The starting design was a nanobody modelled against a largely helical surface of the DUF4351 domain-containing protein from Halanaerobium saccharolyticum. All structures and outcomes described here are computed predictions, untested by experiment.

Target sequence: MREEGKLAGKKEGIREGFLDGRKEGKKEELIETIVRLTTKKLEINSLSPKLEEKLDNTELRTLKIIRDNLLTIESLEDLEEYLN

Starting nanobody: QVQLVETGGGLVQAGGSLRLSCATSGFTVSSKIMGWYRQAPGKERELVASILVKGRPYYADSVKGRFTISRDNAKNTISLEMNSLKPDDTAVYYCNILVNDPDDPDNWGQGTQVTVSS

The two are predicted to dock like this:
């Protein structure tokens, strides 16, 4: 469990079957999309654990803005301007 | 209270120039990613230019080489210099903090109309 906490951090066990589960699923899908498109655009294999944590703590509204403005992101520092 | 006031729009002939200005209050423009958007009748609002906190600009392909975004920290304003204007640039232009919720109408000023005649 401890070693799998990062992979299981998006586990929906406490909100299973509720309307909140749908919102968490939408957020998780959007984060996955941002990570995939950003890493592909920047030609890197993955984001750092710290940056992934920031994304996980970012509200859905801001994640939508990042997705819609991916063209402004030419470095990890650019992405971080949206998260701070 | 955050406020954004766009000015500088008007009617110009194709090939002409305009300079838009965004007066802001309630925040410091140098601390935010700022953007210029436009919305033509019947179309969705679109980002045409933005400027990062570090000062690097972004431009939509449709305006690259013709538009220039700038920030004046002393006046707490951002500007959009528009050259070689085309009829397709006709729209209401808005400035905003880029990460503001676009679906909250209170985050938008009234905008400034730019009309480019052929």
């Amino acid at each position: 469990m401890r070693e799998e906490g990062k992979l299981a951090g998006k586990k929906e066990g406490i909100r299973e079957g509720f309307l909140d589960g749908r919102k968490e699923g939408k957020k998780e899908e959007l984060i996955e999309t941002i990570v995939r498109l950003t890493t592909k655009k920047l030609e890197i294999n993955s984001l750092s654990p710290k940056l992934e944590e920031k994304l996980d703590n970012t509200e859905l509204r801001t994640l939508k803005i990042i997705r819609d403005n991916l063209l402004t992101i030419e470095s990890l520092e650019d992405l971080e301007e949206y998260l701070n | 209270q955050v406020q954004l006031v766009e000015t500088g729009g008007g009617l110009v002939q194709a090939g002409g120039s305009l300079r838009l200005s965004c007066a802001t209050s309630g925040f410091t423009v140098s601390s935010k990613i700022m953007g210029w958007y436009r919305q033509a009748p019947g179309k969705e609002r679109e980002l045409v230019a933005s400027i990062l906190v570090k000062g690097r600009p972004y431009y939509a392909d449709s305006v690259k080489g013709r538009f220039t975004i700038s920030r004046d920290n002393a006046k707490n304003t951002i500007s959009l210099e528009m050259n070689s204007l085309k009829p397709d640039d006709t729209a209401v232009y808005y400035c905003n903090i880029l990460v503001n919720d676009p679906d909250d109408p209170d985050n938008w000023g009234q905008g400034t109309q730019v009309t480019v005649s052929s």

Residues are numbered sequentially along each chain, not by an antibody scheme. The binder's CDR2 faced an acidic patch: K54 formed a salt bridge with target D78, while R56 paired with target E74 and D78 and hydrogen-bonded to the backbone of target T72. Binder L52 lay against target D78 and E81, the V53 backbone hydrogen-bonded to that glutamate, and Y58 covered target L71 and T72.

In CDR1, I33 met target E81 and Y82. In CDR3, L98, V99, D101 and P102 spread across target R61, I65, N69 and Y82.

## Variant 1: R56→A/D101→A

R56→A/D101→A ranked lower than the starting design, the initial incumbent. The alanines removed the side chains that had met target T72, E74 and D78 on one side and R61 on the other, and the complex could not be modelled reliably. Neither substitution could be blamed separately.

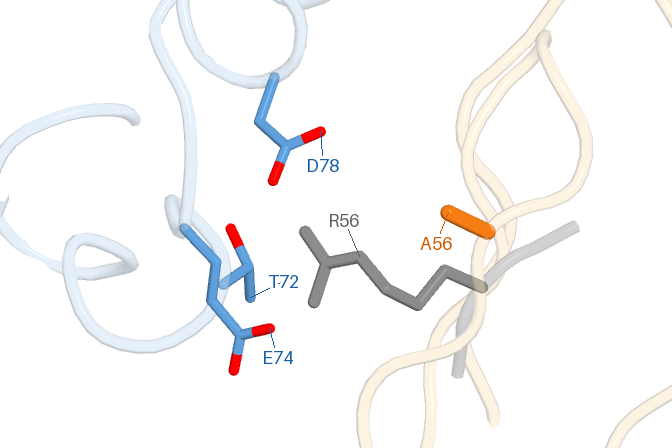
R56→A near target T72, E74 and D78, with the old side chain gray, the new one orange and target residues blue. Dashes in these pictures mark polar contacts in a single prediction; the description keeps to bonds found in a majority of the models.

## Variant 2: S50→V

S50→V was predicted to be damaging. The serine had only grazed target T72, and the variant had no dependable placement. So marginal a contact did not explain the loss.

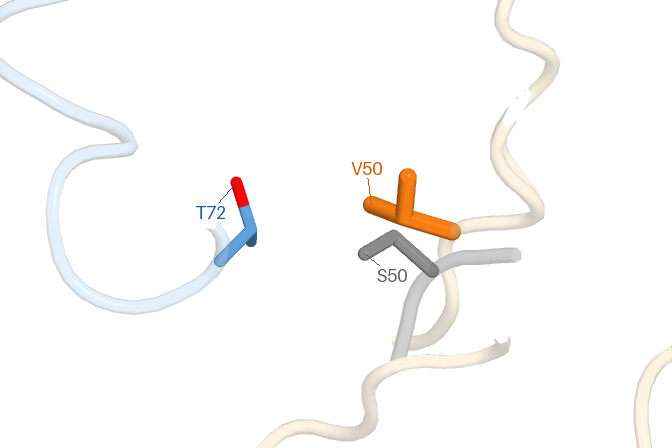
S50→V beside target T72.

## Variant 3: L52→R/R56→K

Predicted affinity fell with L52→R/R56→K, and the binding geometry became uncertain. Extra positive charge near target D78 and E81 was evidently not enough. Losing leucine's nonpolar packing, or the branched hydrogen-bonding group of binder R56, may have outweighed it.

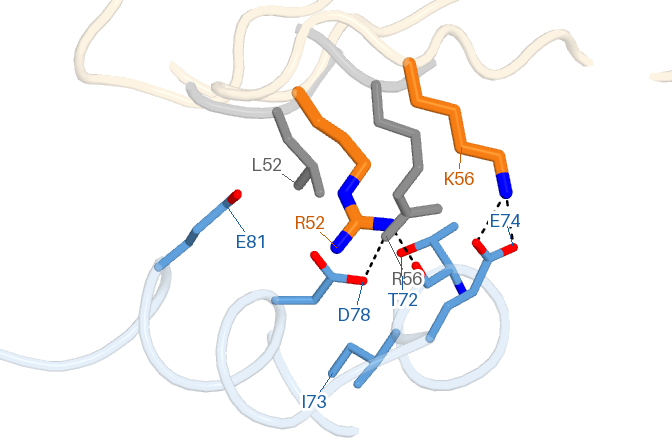
L52→R/R56→K among target T72, E74, D78 and E81.

## Variant 4: L98→F

L98→F was predicted to be tolerated, ranking about level, and was not kept. The ring stayed against target N69 but exchanged Y82 for I65. Binder Y37 gained a hydrogen bond to target N69, and D101 a salt bridge to target K64. Meanwhile binder K54 lost its bridge to target D78, and binder V53 and V99 lost packing, so gains and losses plausibly cancelled.

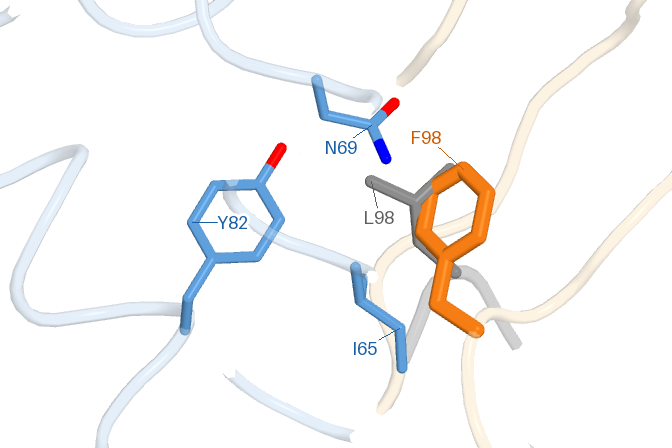
L98→F with target I65, N69 and Y82.

## Variant 5: S50→T/K54→Y

S50→T/K54→Y scored below the incumbent and could not be placed reliably. Threonine added a methyl group near target T72, while tyrosine removed the charge that had paired with target D78. Either could have contributed.

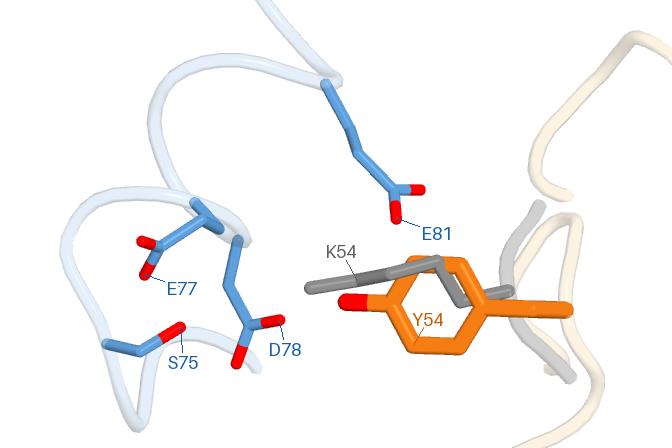
K54→Y, laid onto the incumbent's pose, near target S75, E77, D78 and E81.

## Variant 6: K54→Y

K54→Y alone also ranked lower, again without a trustworthy complex. This substitution was therefore sufficient for a loss, probably because a neutral ring cannot replace lysine's salt bridge to target D78.

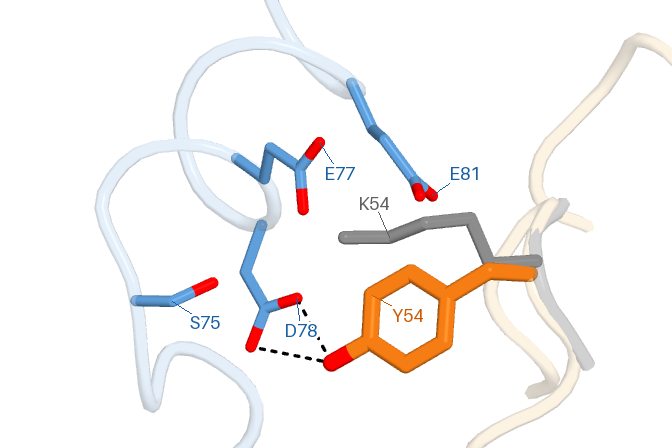
K54→Y facing target S75, E77, D78 and E81.

## Variant 7: D101→E

With D101→E, predicted affinity fell. Aspartate had rested against target R61, whereas the glutamate variant had no well-defined placement. Since the charge was unchanged, the extra methylene may have fitted this part of the loop poorly.

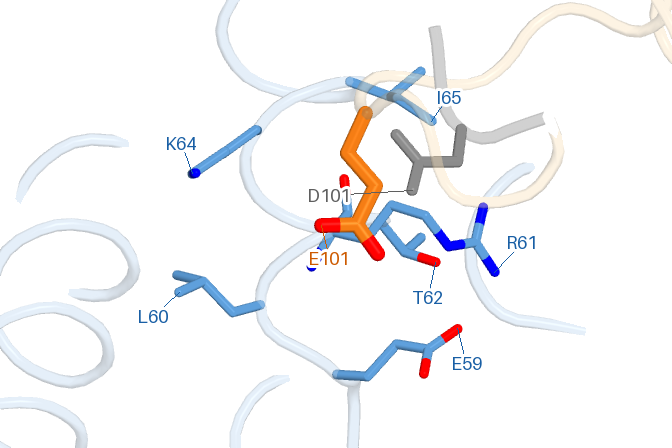
D101→E, laid onto the incumbent's pose, near target R61, T62, K64 and I65.

## Variant 8: V99→T

V99→T ranked higher and became the incumbent. Valine had touched target I65 and Y82 and made a backbone hydrogen bond to target R61. Threonine, similar in shape but more polar, kept only the Y82 contact, and binder L98 lost its own contact with that tyrosine. These changes did not account for the improvement.

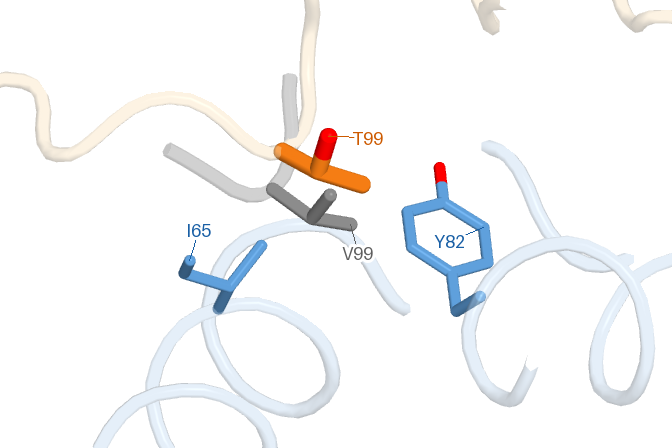
V99→T beside target I65 and Y82.

## Variant 9: R56→N

R56→N was predicted to be damaging, and left the binding mode unresolved. Short, neutral asparagine could not reproduce arginine's salt bridges to target E74 and D78, and probably lacked the reach to bond with the target's T72 backbone.

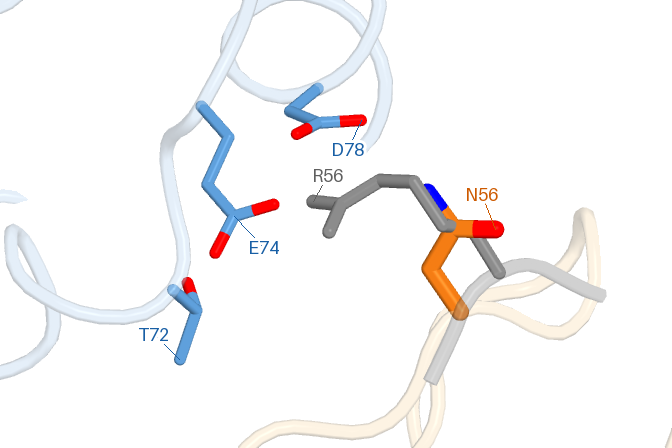
R56→N opposite target T72, E74 and D78.

## Variant 10: L52→F

Predicted affinity rose sharply with L52→F, which was carried forward. Phenylalanine retained leucine's contacts with target D78 and E81 and extended to T72 and Y82. Binder L98 regained target Y82, and binder D101 formed a salt bridge with target R61. The larger, flat side chain probably filled space that leucine had left open.

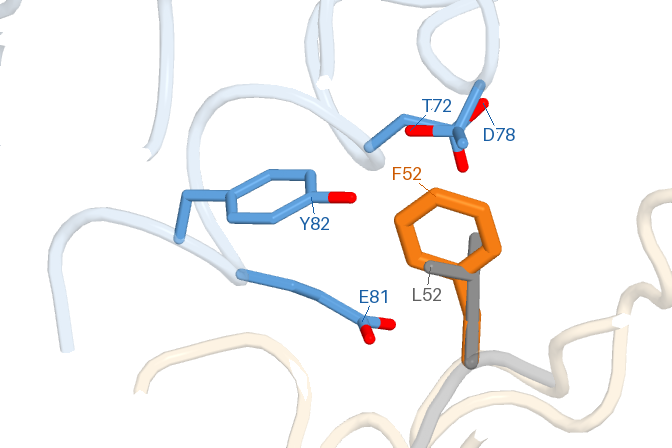
L52→F among target T72, D78, E81 and Y82.

## Variant 11: I33→Y/T99→L

I33→Y/T99→L scored far below the new incumbent, with no reliable model of the complex. Both original residues had touched target Y82, and isoleucine also met target E81. Enlarging both may have crowded this area, although their effects were not separated.

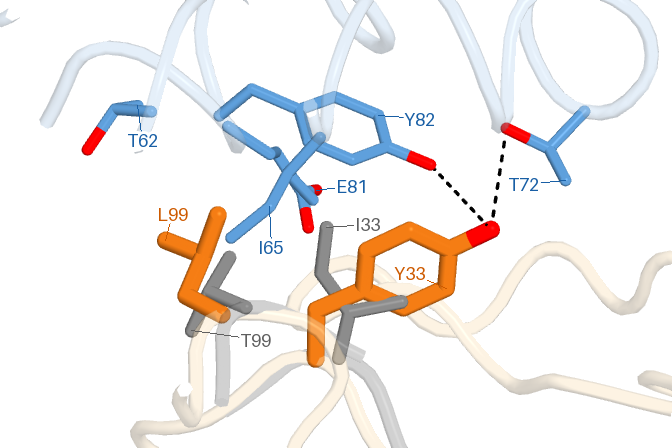
I33→Y/T99→L around target I65, E81 and Y82.

## Variant 12: V53→Y

V53→Y ranked much lower. Tyrosine preserved the packing and backbone hydrogen bond with target E81 and even reached target N84, but binder K54 lost its salt bridge to target D78. A new contact at the target's chain end was apparently poor compensation.

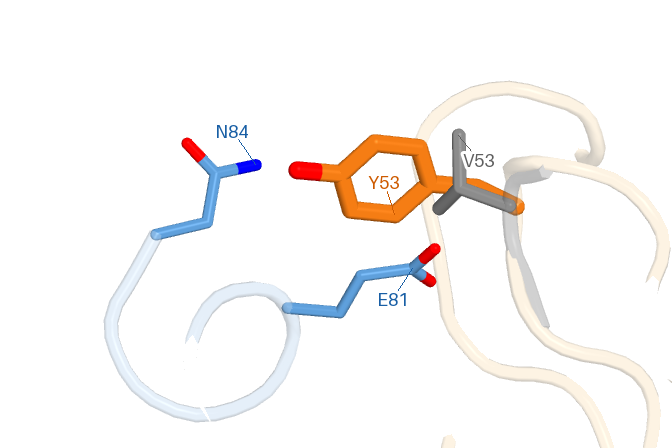
V53→Y beside target E81 and N84.

## Variant 13: Y58→F

Y58→F left predicted affinity about unchanged, and the incumbent stayed. Phenylalanine covered target L71 and T72 just as tyrosine had, suggesting that the ring did the work and the hydroxyl added little.

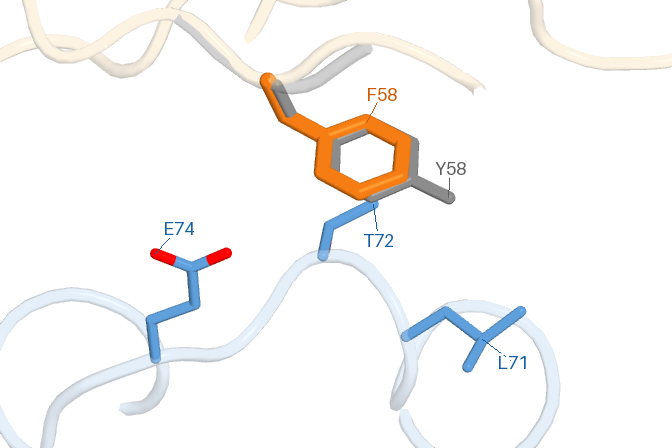
Y58→F near target L71, T72 and E74.

## Variant 14: S50→V/T99→L

S50→V/T99→L was predicted to be advantageous, and both substitutions were kept. Leucine held target Y82 and added I65, which binder P102 also touched again. Valine, like serine, only brushed target T72.

Better hydrophobic packing around target I65 was a plausible cause, but neither substitution was tried alone on this incumbent. Both had appeared in lower-ranking variants, so the surrounding sequence seemed to matter.

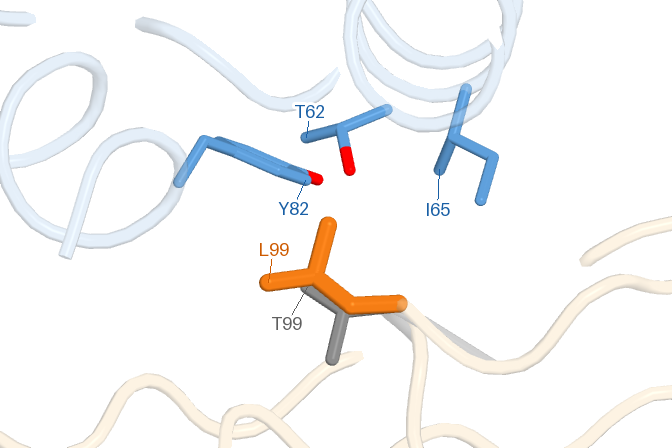
T99→L with target T62, I65 and Y82.

## Variant 15: L98→I/N100→P

L98→I/N100→P scored below the updated incumbent. Isoleucine kept target Y82 but lost N69, while binder position 100 remained at the fringe of the interface. Binder D101 and P102 lost their packing against target R61 and I65, respectively. Isoleucine's branching near the backbone, proline's rigidity, or both may have reshaped CDR3.

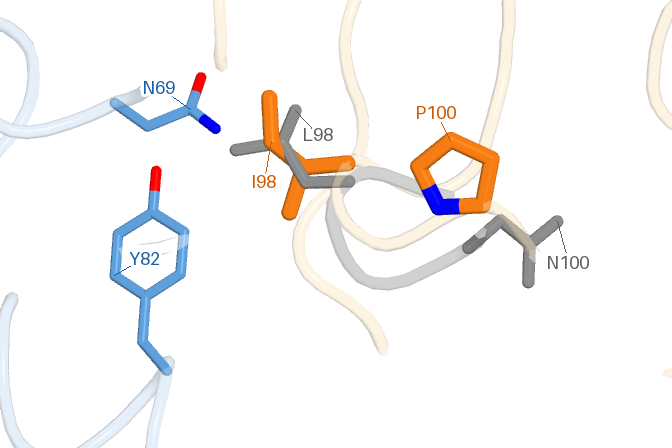
L98→I/N100→P with target N69 and Y82.

## Variant 16: Y58→Q

Predicted affinity fell steeply with Y58→Q. Glutamine kept target T72 and hydrogen-bonded to target E74, but gave up L71. Although binder V50 now sat against target T72, binder K54 lost a salt bridge to target E77, and P102 left target I65. The new polar bond seemed a poor replacement for a ring over a nonpolar side chain.

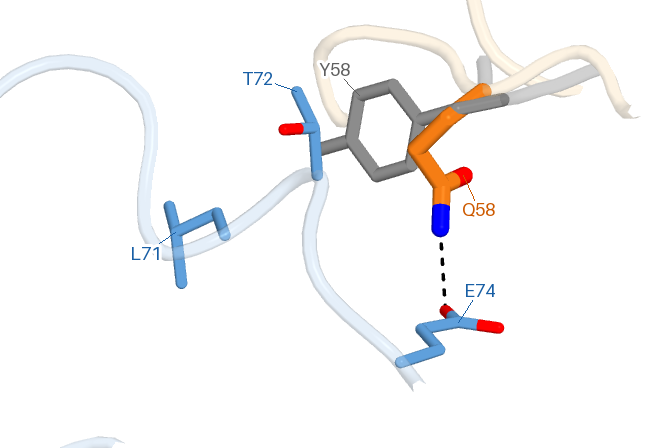
Y58→Q near target L71, T72 and E74.

## Variant 17: R56→Y/Y58→H

R56→Y/Y58→H ranked far lower. The new tyrosine lay against target E77 and D78 and hydrogen-bonded to the latter, but arginine's salt bridges were gone. Histidine, like glutamine, traded target L71 for a hydrogen bond to E74, and binder P102 again lost target I65. Either exchange could have been costly.

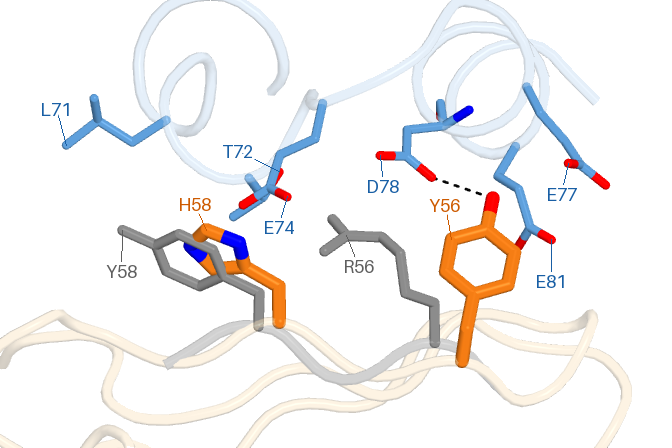
R56→Y/Y58→H among target L71, T72, E74, E77 and D78.

## What the target favored

The best design was variant 14, which carried S50→V/L52→F/V99→L relative to the start and ranked far above it.

Final nanobody: QVQLVETGGGLVQAGGSLRLSCATSGFTVSSKIMGWYRQAPGKERELVAVIFVKGRPYYADSVKGRFTISRDNAKNTISLEMNSLKPDDTAVYYCNILLNDPDDPDNWGQGTQVTVSS

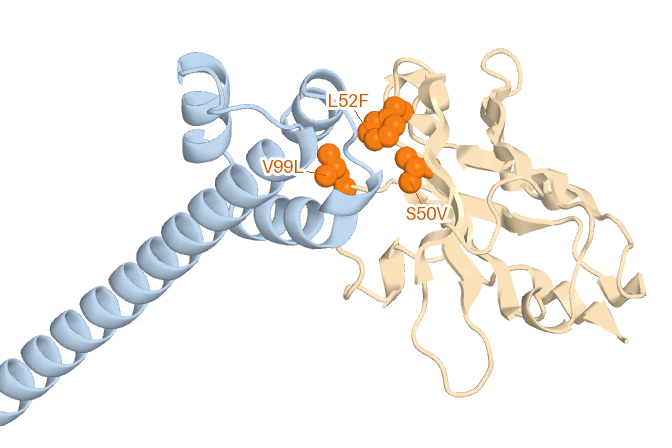
The final complex, with the target pale blue, the binder pale orange and side chains that differ from the start as orange spheres.

The predictions favored positive charges flanked by nonpolar packing. Lysine at binder position 54 and arginine at 56 served the target's acidic E74, E77 and D78. Phenylalanine at 52, the clearest single gain, reached from that patch to target Y82, and either tyrosine or phenylalanine at 58 covered target L71. In CDR3, leucines at 98 and 99, together with P102, covered target I65, N69 and Y82, while the short aspartate at 101 paired with target R61.

The predictions argued against neutralizing binder positions 54 or 56, replacing the ring at 58 with a polar amide, putting a bulky ring at 53, or lengthening the acid at 101. Added contacts were favored when they left the existing salt bridges and nonpolar cover intact.